User: A methionine on a helix, right beside a glutamate, marks this site on a DUF1284 domain-containing protein from Candidatus Methanoperedenaceae. The binder is a nanobody.

Target: MIPKLRGHHLICLHFFKGEGYSEEFIKNIYNVLKNQKMKVADGADDICTKCPNLVEGKCASREYSDEDIRAQDTEALRLLELEPGMVVGWQNIAEMLPPILDEWRARFCNECKYSKVCFG

Starting nanobody: DVQLVESGGGSVQAGGSLRLSCAASGRISHHRVLAWFRQAPGKEREFVVAIDRLTGEISYADSVKGRFTISVDNAKDTVYLQMNSLKPEDTAVYYCAANRRRSTRESEISYWGLGTQVTVSS

This is the structural model for those sequences.
Amino acid sequence: MIPKLRGHHLICLHFFKGEGYSEEFIKNIYNVLKNQKMKVADGADDICTKCPNLVEGKCASREYSDEDIRAQDTEALRLLELEPGMVVGWQNIAEMLPPILDEWRARFCNECKYSKVCFG
Amino acid sequence: DVQLVESGGGSVQAGGSLRLSCAASGRISHHRVLAWFRQAPGKEREFVVAIDRLTGEISYADSVKGRFTISVDNAKDTVYLQMNSLKPEDTAVYYCAANRRRSTRESEISYWGLGTQVTVSS
Repeated sequence: MIPKLRGHHLICLHFFKGEGYSEEFIKNIYNVLKNQKMKVADGADDICTKCPNLVEGKCASREYSDEDIRAQDTEALRLLELEPGMVVGWQNIAEMLPPILDEWRARFCNECKYSKVCFG
Repeated sequence: DVQLVESGGGSVQAGGSLRLSCAASGRISHHRVLAWFRQAPGKEREFVVAIDRLTGEISYADSVKGRFTISVDNAKDTVYLQMNSLKPEDTAVYYCAANRRRSTRESEISYWGLGTQVTVSS
């Protein structure tokens, strides 16, 4: 079974260090990341199904609206040149990150609460 | 920057086979598309085959489909072109190409090899 990942998860989860909203949420991430291939999702994905901030198919938190998160997804897919529905290799994405990572970090990571965890 | 150097070219009789290699000085895993192009004397350079490294999709020109196979060895940073059932029309200089972007358009290719000559005799 090929898990679905939304745009920003295709980038940010390569830097996942075991921190998140709940123990169940964290365990789900580890379970998903055992897979070699991922399907590009539009909107809430297989990570979001265990997220306490998922309400009526929209993933939002106190800090970010669903629209903010979807904007991050759109930019991630633009930088990776991917479209929803594509099936991609997880490690192949990791290998492609260095050319785009400075732009990604500059746009989304400077004020992200996980920035020091991912890159610290 | 990456430097691409082709090898394995030469002369072969029609119906024969050749295997081209393209050695990269840098990590080919950083490039979205790896491709082969060719240029026959007096003609424009034309697309032969490409692989999209994120999706695994391979696109062949109709003229080589079923006879040519692209493959990649990431550990050796090397791209291969296996050419079987060669025809005199396959005579050309073969170029290895790499693109950081998804496109396989010649004008959008980021890096080109120096080329290797393939000659197929009747």

How do they meet?

Model: All structures and binding effects here are computed predictions, not measurements. Numbering is sequential along each chain, without an antibody scheme. The target's Met96 touches binder Arg32 in CDR1 and Leu54 in CDR2. Nearby, target Glu95 pairs with binder Arg53, while target Glu81 and Glu83 pair with CDR3's Arg101 and Arg102.

User: What does H31V + T55V do?

Model: Predicted binding is about level, so the starting design remains the current lead. Binder position 31 grazes target Met96 either way. Val55 rests against target Met86, which Thr55 only brushed, without evident benefit.

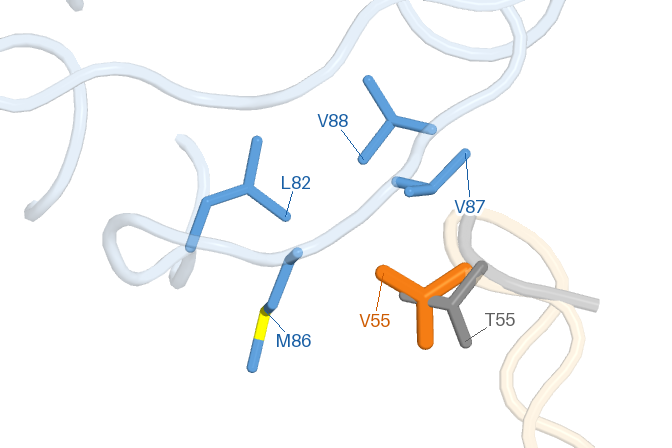
T55V near target Met86, Val87 and Val88, with the old side chain gray, the new one orange and target residues blue. Only one of the repeated predictions is pictured each time, with dashes for its possible hydrogen bonds; the text counts only contacts that most of the models share.

User: And H30P + R53H?

Model: This brings a predicted gain, and both swaps carry forward. His53 gives up Arg53's salt bridge to target Glu95, but binder Ser29 now hydrogen-bonds to that glutamate, and binder Arg32 settles against target Glu81. Pro30, like His30, hardly meets the target. It may stiffen CDR1, though neither swap can be credited alone.

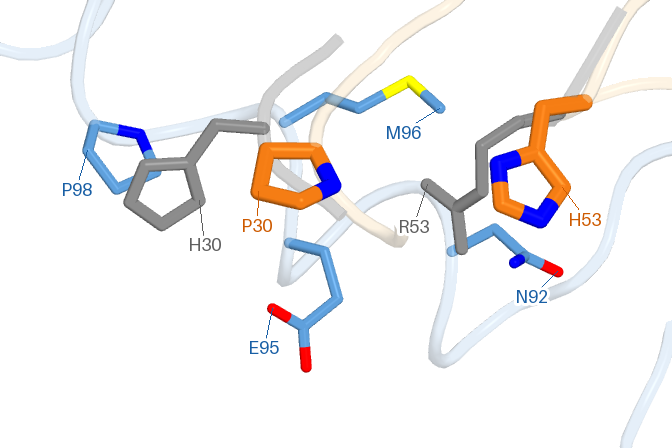
H30P + R53H near target Asn92, Glu95 and Met96.

User: What about G56F?

Model: A predicted gain makes this design the current lead. Binder Gly56 had no stable contact, whereas Phe56 lies against target Lys37, Gly89 and Asn92. Binder His53 adds a backbone hydrogen bond to Asn92. Covering this surface with a ring apparently outweighs losing binder Arg102's salt bridge to target Glu83.

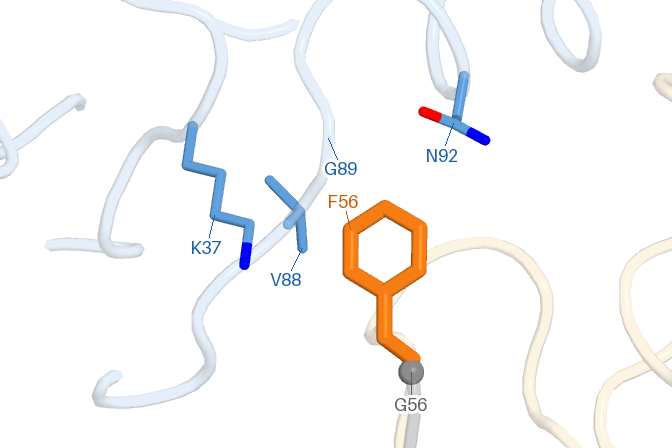
G56F beside target Lys37, Gly89 and Asn92.

User: How does S29G + L54Q fare?

Model: The predicted loss is large. Binder Gly29 cannot make serine's hydrogen bond to target Glu95. Gln54 hydrogen-bonds to the backbone of target Ile93 but lets go of target Leu82. A polar amide probably suits this greasy patch poorly, though either swap could contribute.

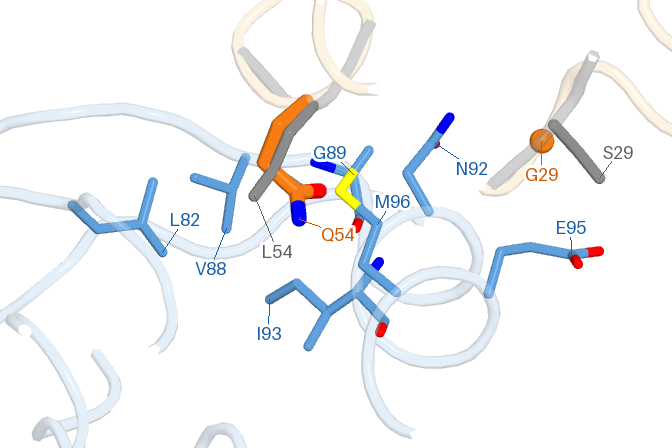
S29G + L54Q near target Leu82, Ile93 and Glu95.

User: And T55V + F56G?

Model: It gives a large predicted loss. Binder position 55 still meets target Met86, but the ring's contacts vanish, along with backbone hydrogen bonds from binder His53 to target Asn92 and binder Leu54 to target Gly89. Phe56 may help seat the loop, although its removal is not isolated here.

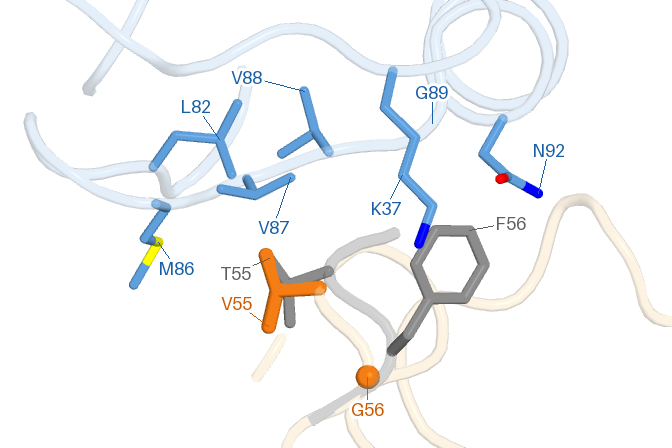
T55V + F56G near target Lys37, Met86, Gly89 and Asn92.

User: What happens with L54W + R102S?

Model: A large loss is predicted, with no reliable placement of the nanobody. Tryptophan may be too bulky for Leu54's place among target Leu82, Val88, Ile93 and Met96. Serine lacks Arg102's reach toward target Glu81 and Met86.

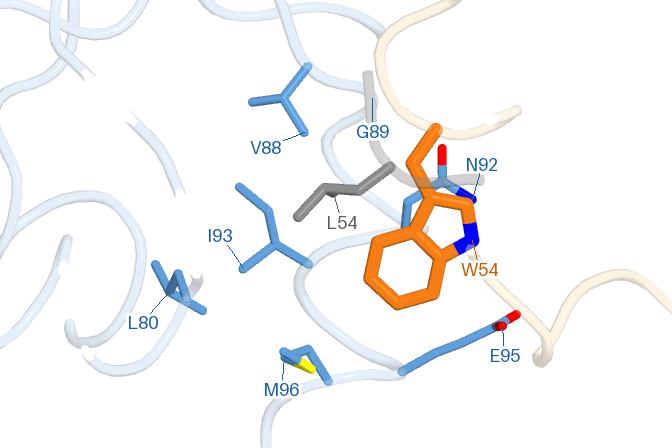
L54W near target Val88, Ile93 and Met96.

User: What about H31L + L54M?

Model: The pair yields a predicted gain and joins the current lead. Binder Leu31 only skims target Met96, as histidine did. Met54 drops leucine's contact with target Asn92 but keeps the hydrophobic neighbors and the Gly89 backbone bond, while binder His53 now presses on Met96. Flexible methionine may fit better, though the credit cannot be divided.

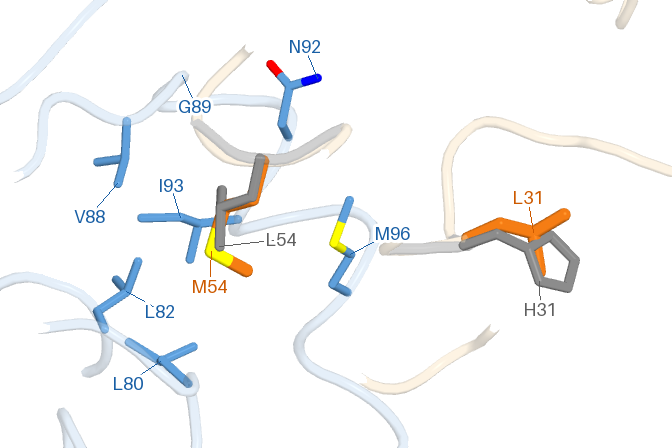
H31L + L54M near target Leu82, Val88, Ile93 and Met96.

User: And M54N?

Model: The result is a large predicted loss, and the binding pose becomes uncertain. Short, polar asparagine probably cannot replace methionine's packing against target Leu82, Val88, Ile93 and Met96.

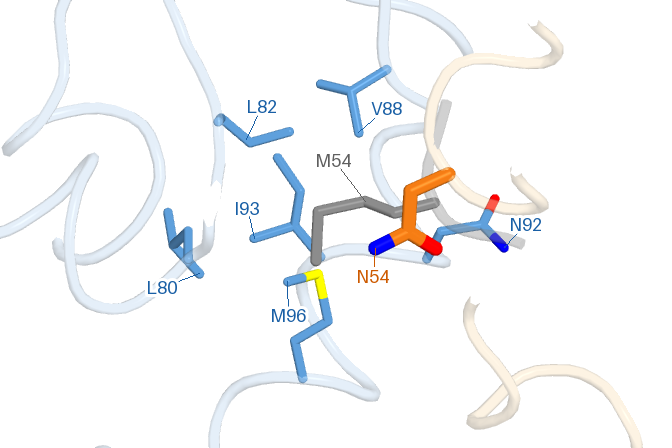
M54N near target Leu82, Val88, Ile93 and Met96.

User: What does S29G do alone?

Model: Predicted binding barely moves, and the current lead keeps Ser29. Its hydrogen bond to target Glu95 disappears, so that bond seems dispensable. This points to L54Q as the likelier cause of the earlier paired loss.

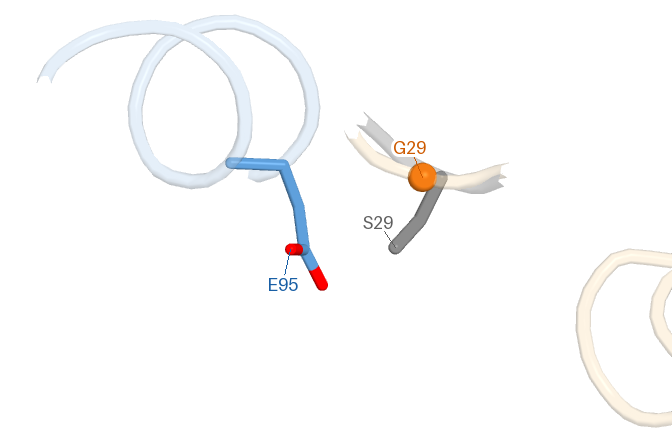
S29G beside target Glu95.

User: And R102K?

Model: No real change is predicted, so Arg102 stays. Lysine retains the positive charge, the packing and the backbone hydrogen bond with target Glu81. It loses contact with target Met86, which appears to matter little.

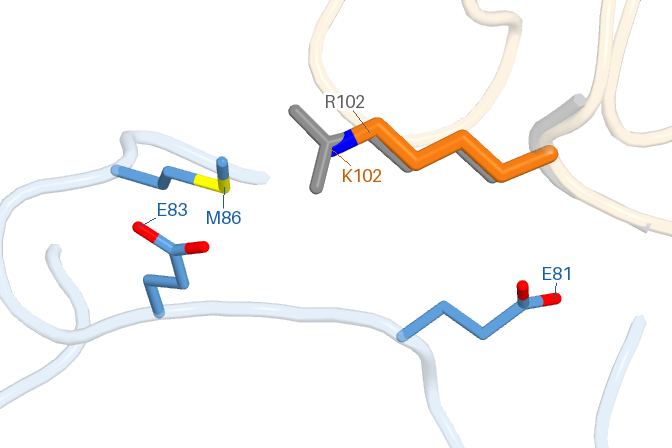
R102K near target Glu81, Glu83 and Met86.

User: How about M54L + F56G?

Model: This design takes a large predicted loss. Binder Leu54 still fills the hydrophobic patch, but Gly56 leaves target Lys37, Gly89 and Asn92 without the ring. Binder His53 also loses its hold on target Asn92 and Met96. Given G56F's earlier predicted gain, the missing ring probably explains much of this.

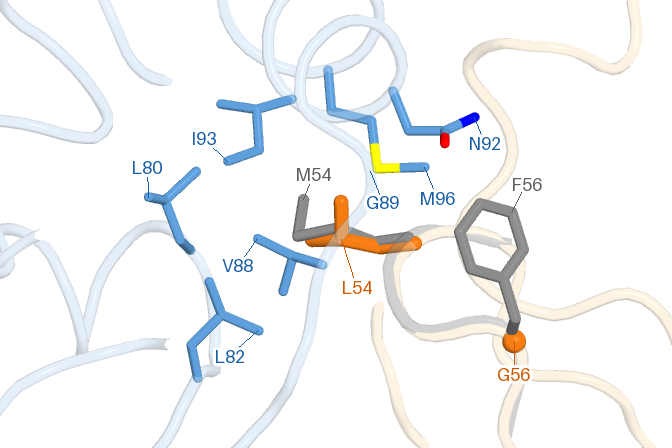
M54L + F56G near target Val88, Gly89, Asn92 and Met96.

User: And R27A + T55Q?

Model: The predictions show a large loss. In the current lead, binder Arg27 forms a salt bridge with target Glu95, which alanine cannot make. Gln55 leans on target Met86, while binder Arg102 loses that contact. Either swap could be responsible.

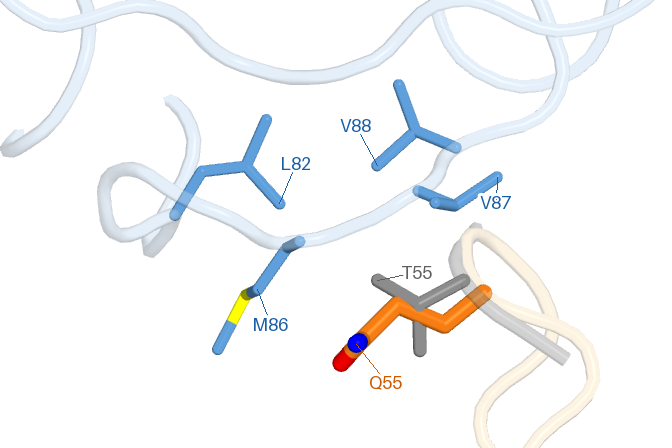
T55Q near target Leu82, Met86 and Val88.

User: What about S29A + R102K?

Model: Predicted binding holds steady, and neither swap is kept. Binder Ala29 touches target Glu95 without a hydrogen bond, and Lys102 holds target Glu81 while releasing Met86. Both positions again tolerate modest changes.

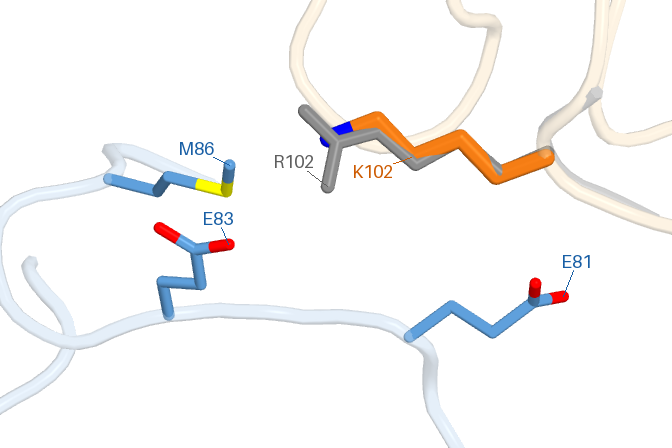
R102K beside target Glu81 and Met86.

User: And T55V by itself?

Model: There is a predicted loss. Binder Val55 sits more firmly on target Met86 than threonine does, but neighboring Met54 loses target Val88. The swap was neutral alongside H31V in the starting design, so its cost may depend on surrounding residues.

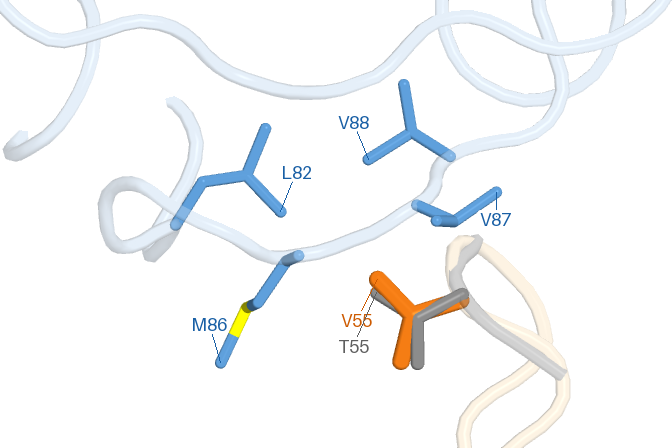
T55V near target Met86 and Val88.

User: What does R27E + P30T do?

Model: It produces a large predicted loss. Binder Glu27 puts a negative charge near target Glu95, replacing a salt bridge with likely repulsion. Thr30 touches as lightly as proline did, though an effect on loop shape remains possible.

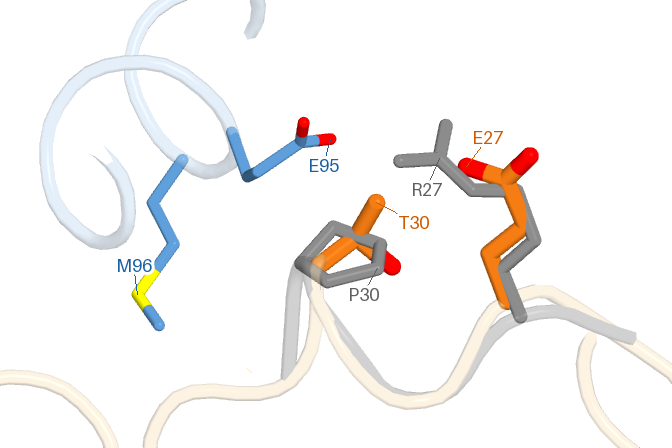
R27E + P30T near target Glu95 and Met96.

User: And M54W?

Model: Again the predicted loss is large, with no dependable pose. Tryptophan is hydrophobic, but its rigid rings probably cannot fit where methionine nestles among target Leu82, Val88, Ile93 and Met96.

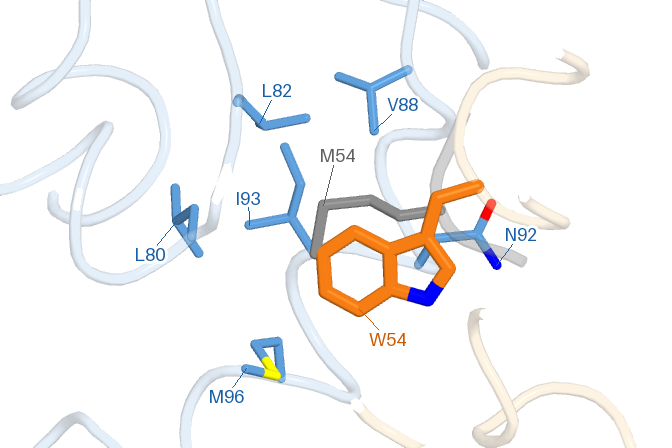
M54W near target Leu82, Val88, Ile93 and Met96.

User: How does L31V + R32P fare?

Model: A large predicted loss leaves the pose unresolved. Binder Leu31 made little contact, whereas Arg32 hydrogen-bonded to the backbone of target Leu80 and Glu81 and lay against Met96. Proline cannot donate those bonds and may distort CDR1, making it the likelier cause.

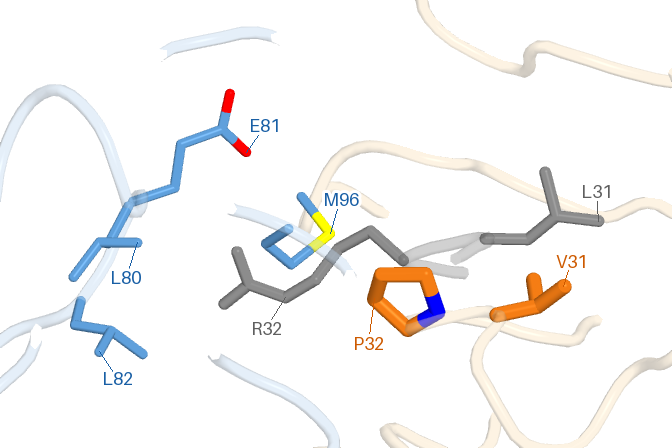
L31V + R32P near target Leu80, Glu81 and Met96.

User: Which design comes out best, and what does this target want?

Model: The best carries H30P + H31L + R53H + L54M + G56F, with a large predicted gain over the start and a confidently modelled interface.

Final nanobody: DVQLVESGGGSVQAGGSLRLSCAASGRISPLRVLAWFRQAPGKEREFVVAIDHMTFEISYADSVKGRFTISVDNAKDTVYLQMNSLKPEDTAVYYCAANRRRSTRESEISYWGLGTQVTVSS

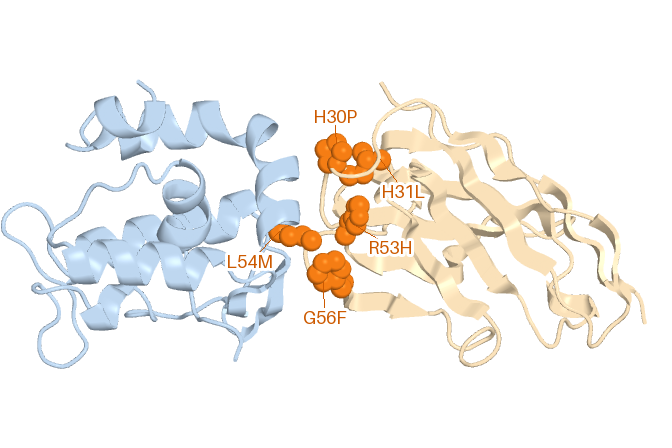
The whole final complex, with the target pale blue, the binder pale orange and side chains that differ from the start as orange spheres.

The predictions favor a medium-sized hydrophobic side chain at binder position 54, methionine or leucine, against target Leu82, Val88, Ile93 and Met96, with a backbone bond to Gly89. They favor phenylalanine at 56 over target Lys37, Gly89 and Asn92, supported by binder His53 and with threonine kept at 55.

Around that core, the best design places positive side chains by the acidic rim: binder Arg27 at target Glu95, Arg32 at the target's Leu80 and Glu81 backbone, and Arg101 and Arg102 at target Glu81. Lysine also serves at 102, and position 29 accepts glycine or alanine.

The predictions argue against polar amides or tryptophan at 54 and glycine at 56. On the evidence of paired swaps, they also discourage alanine or glutamate at 27 and proline at 32.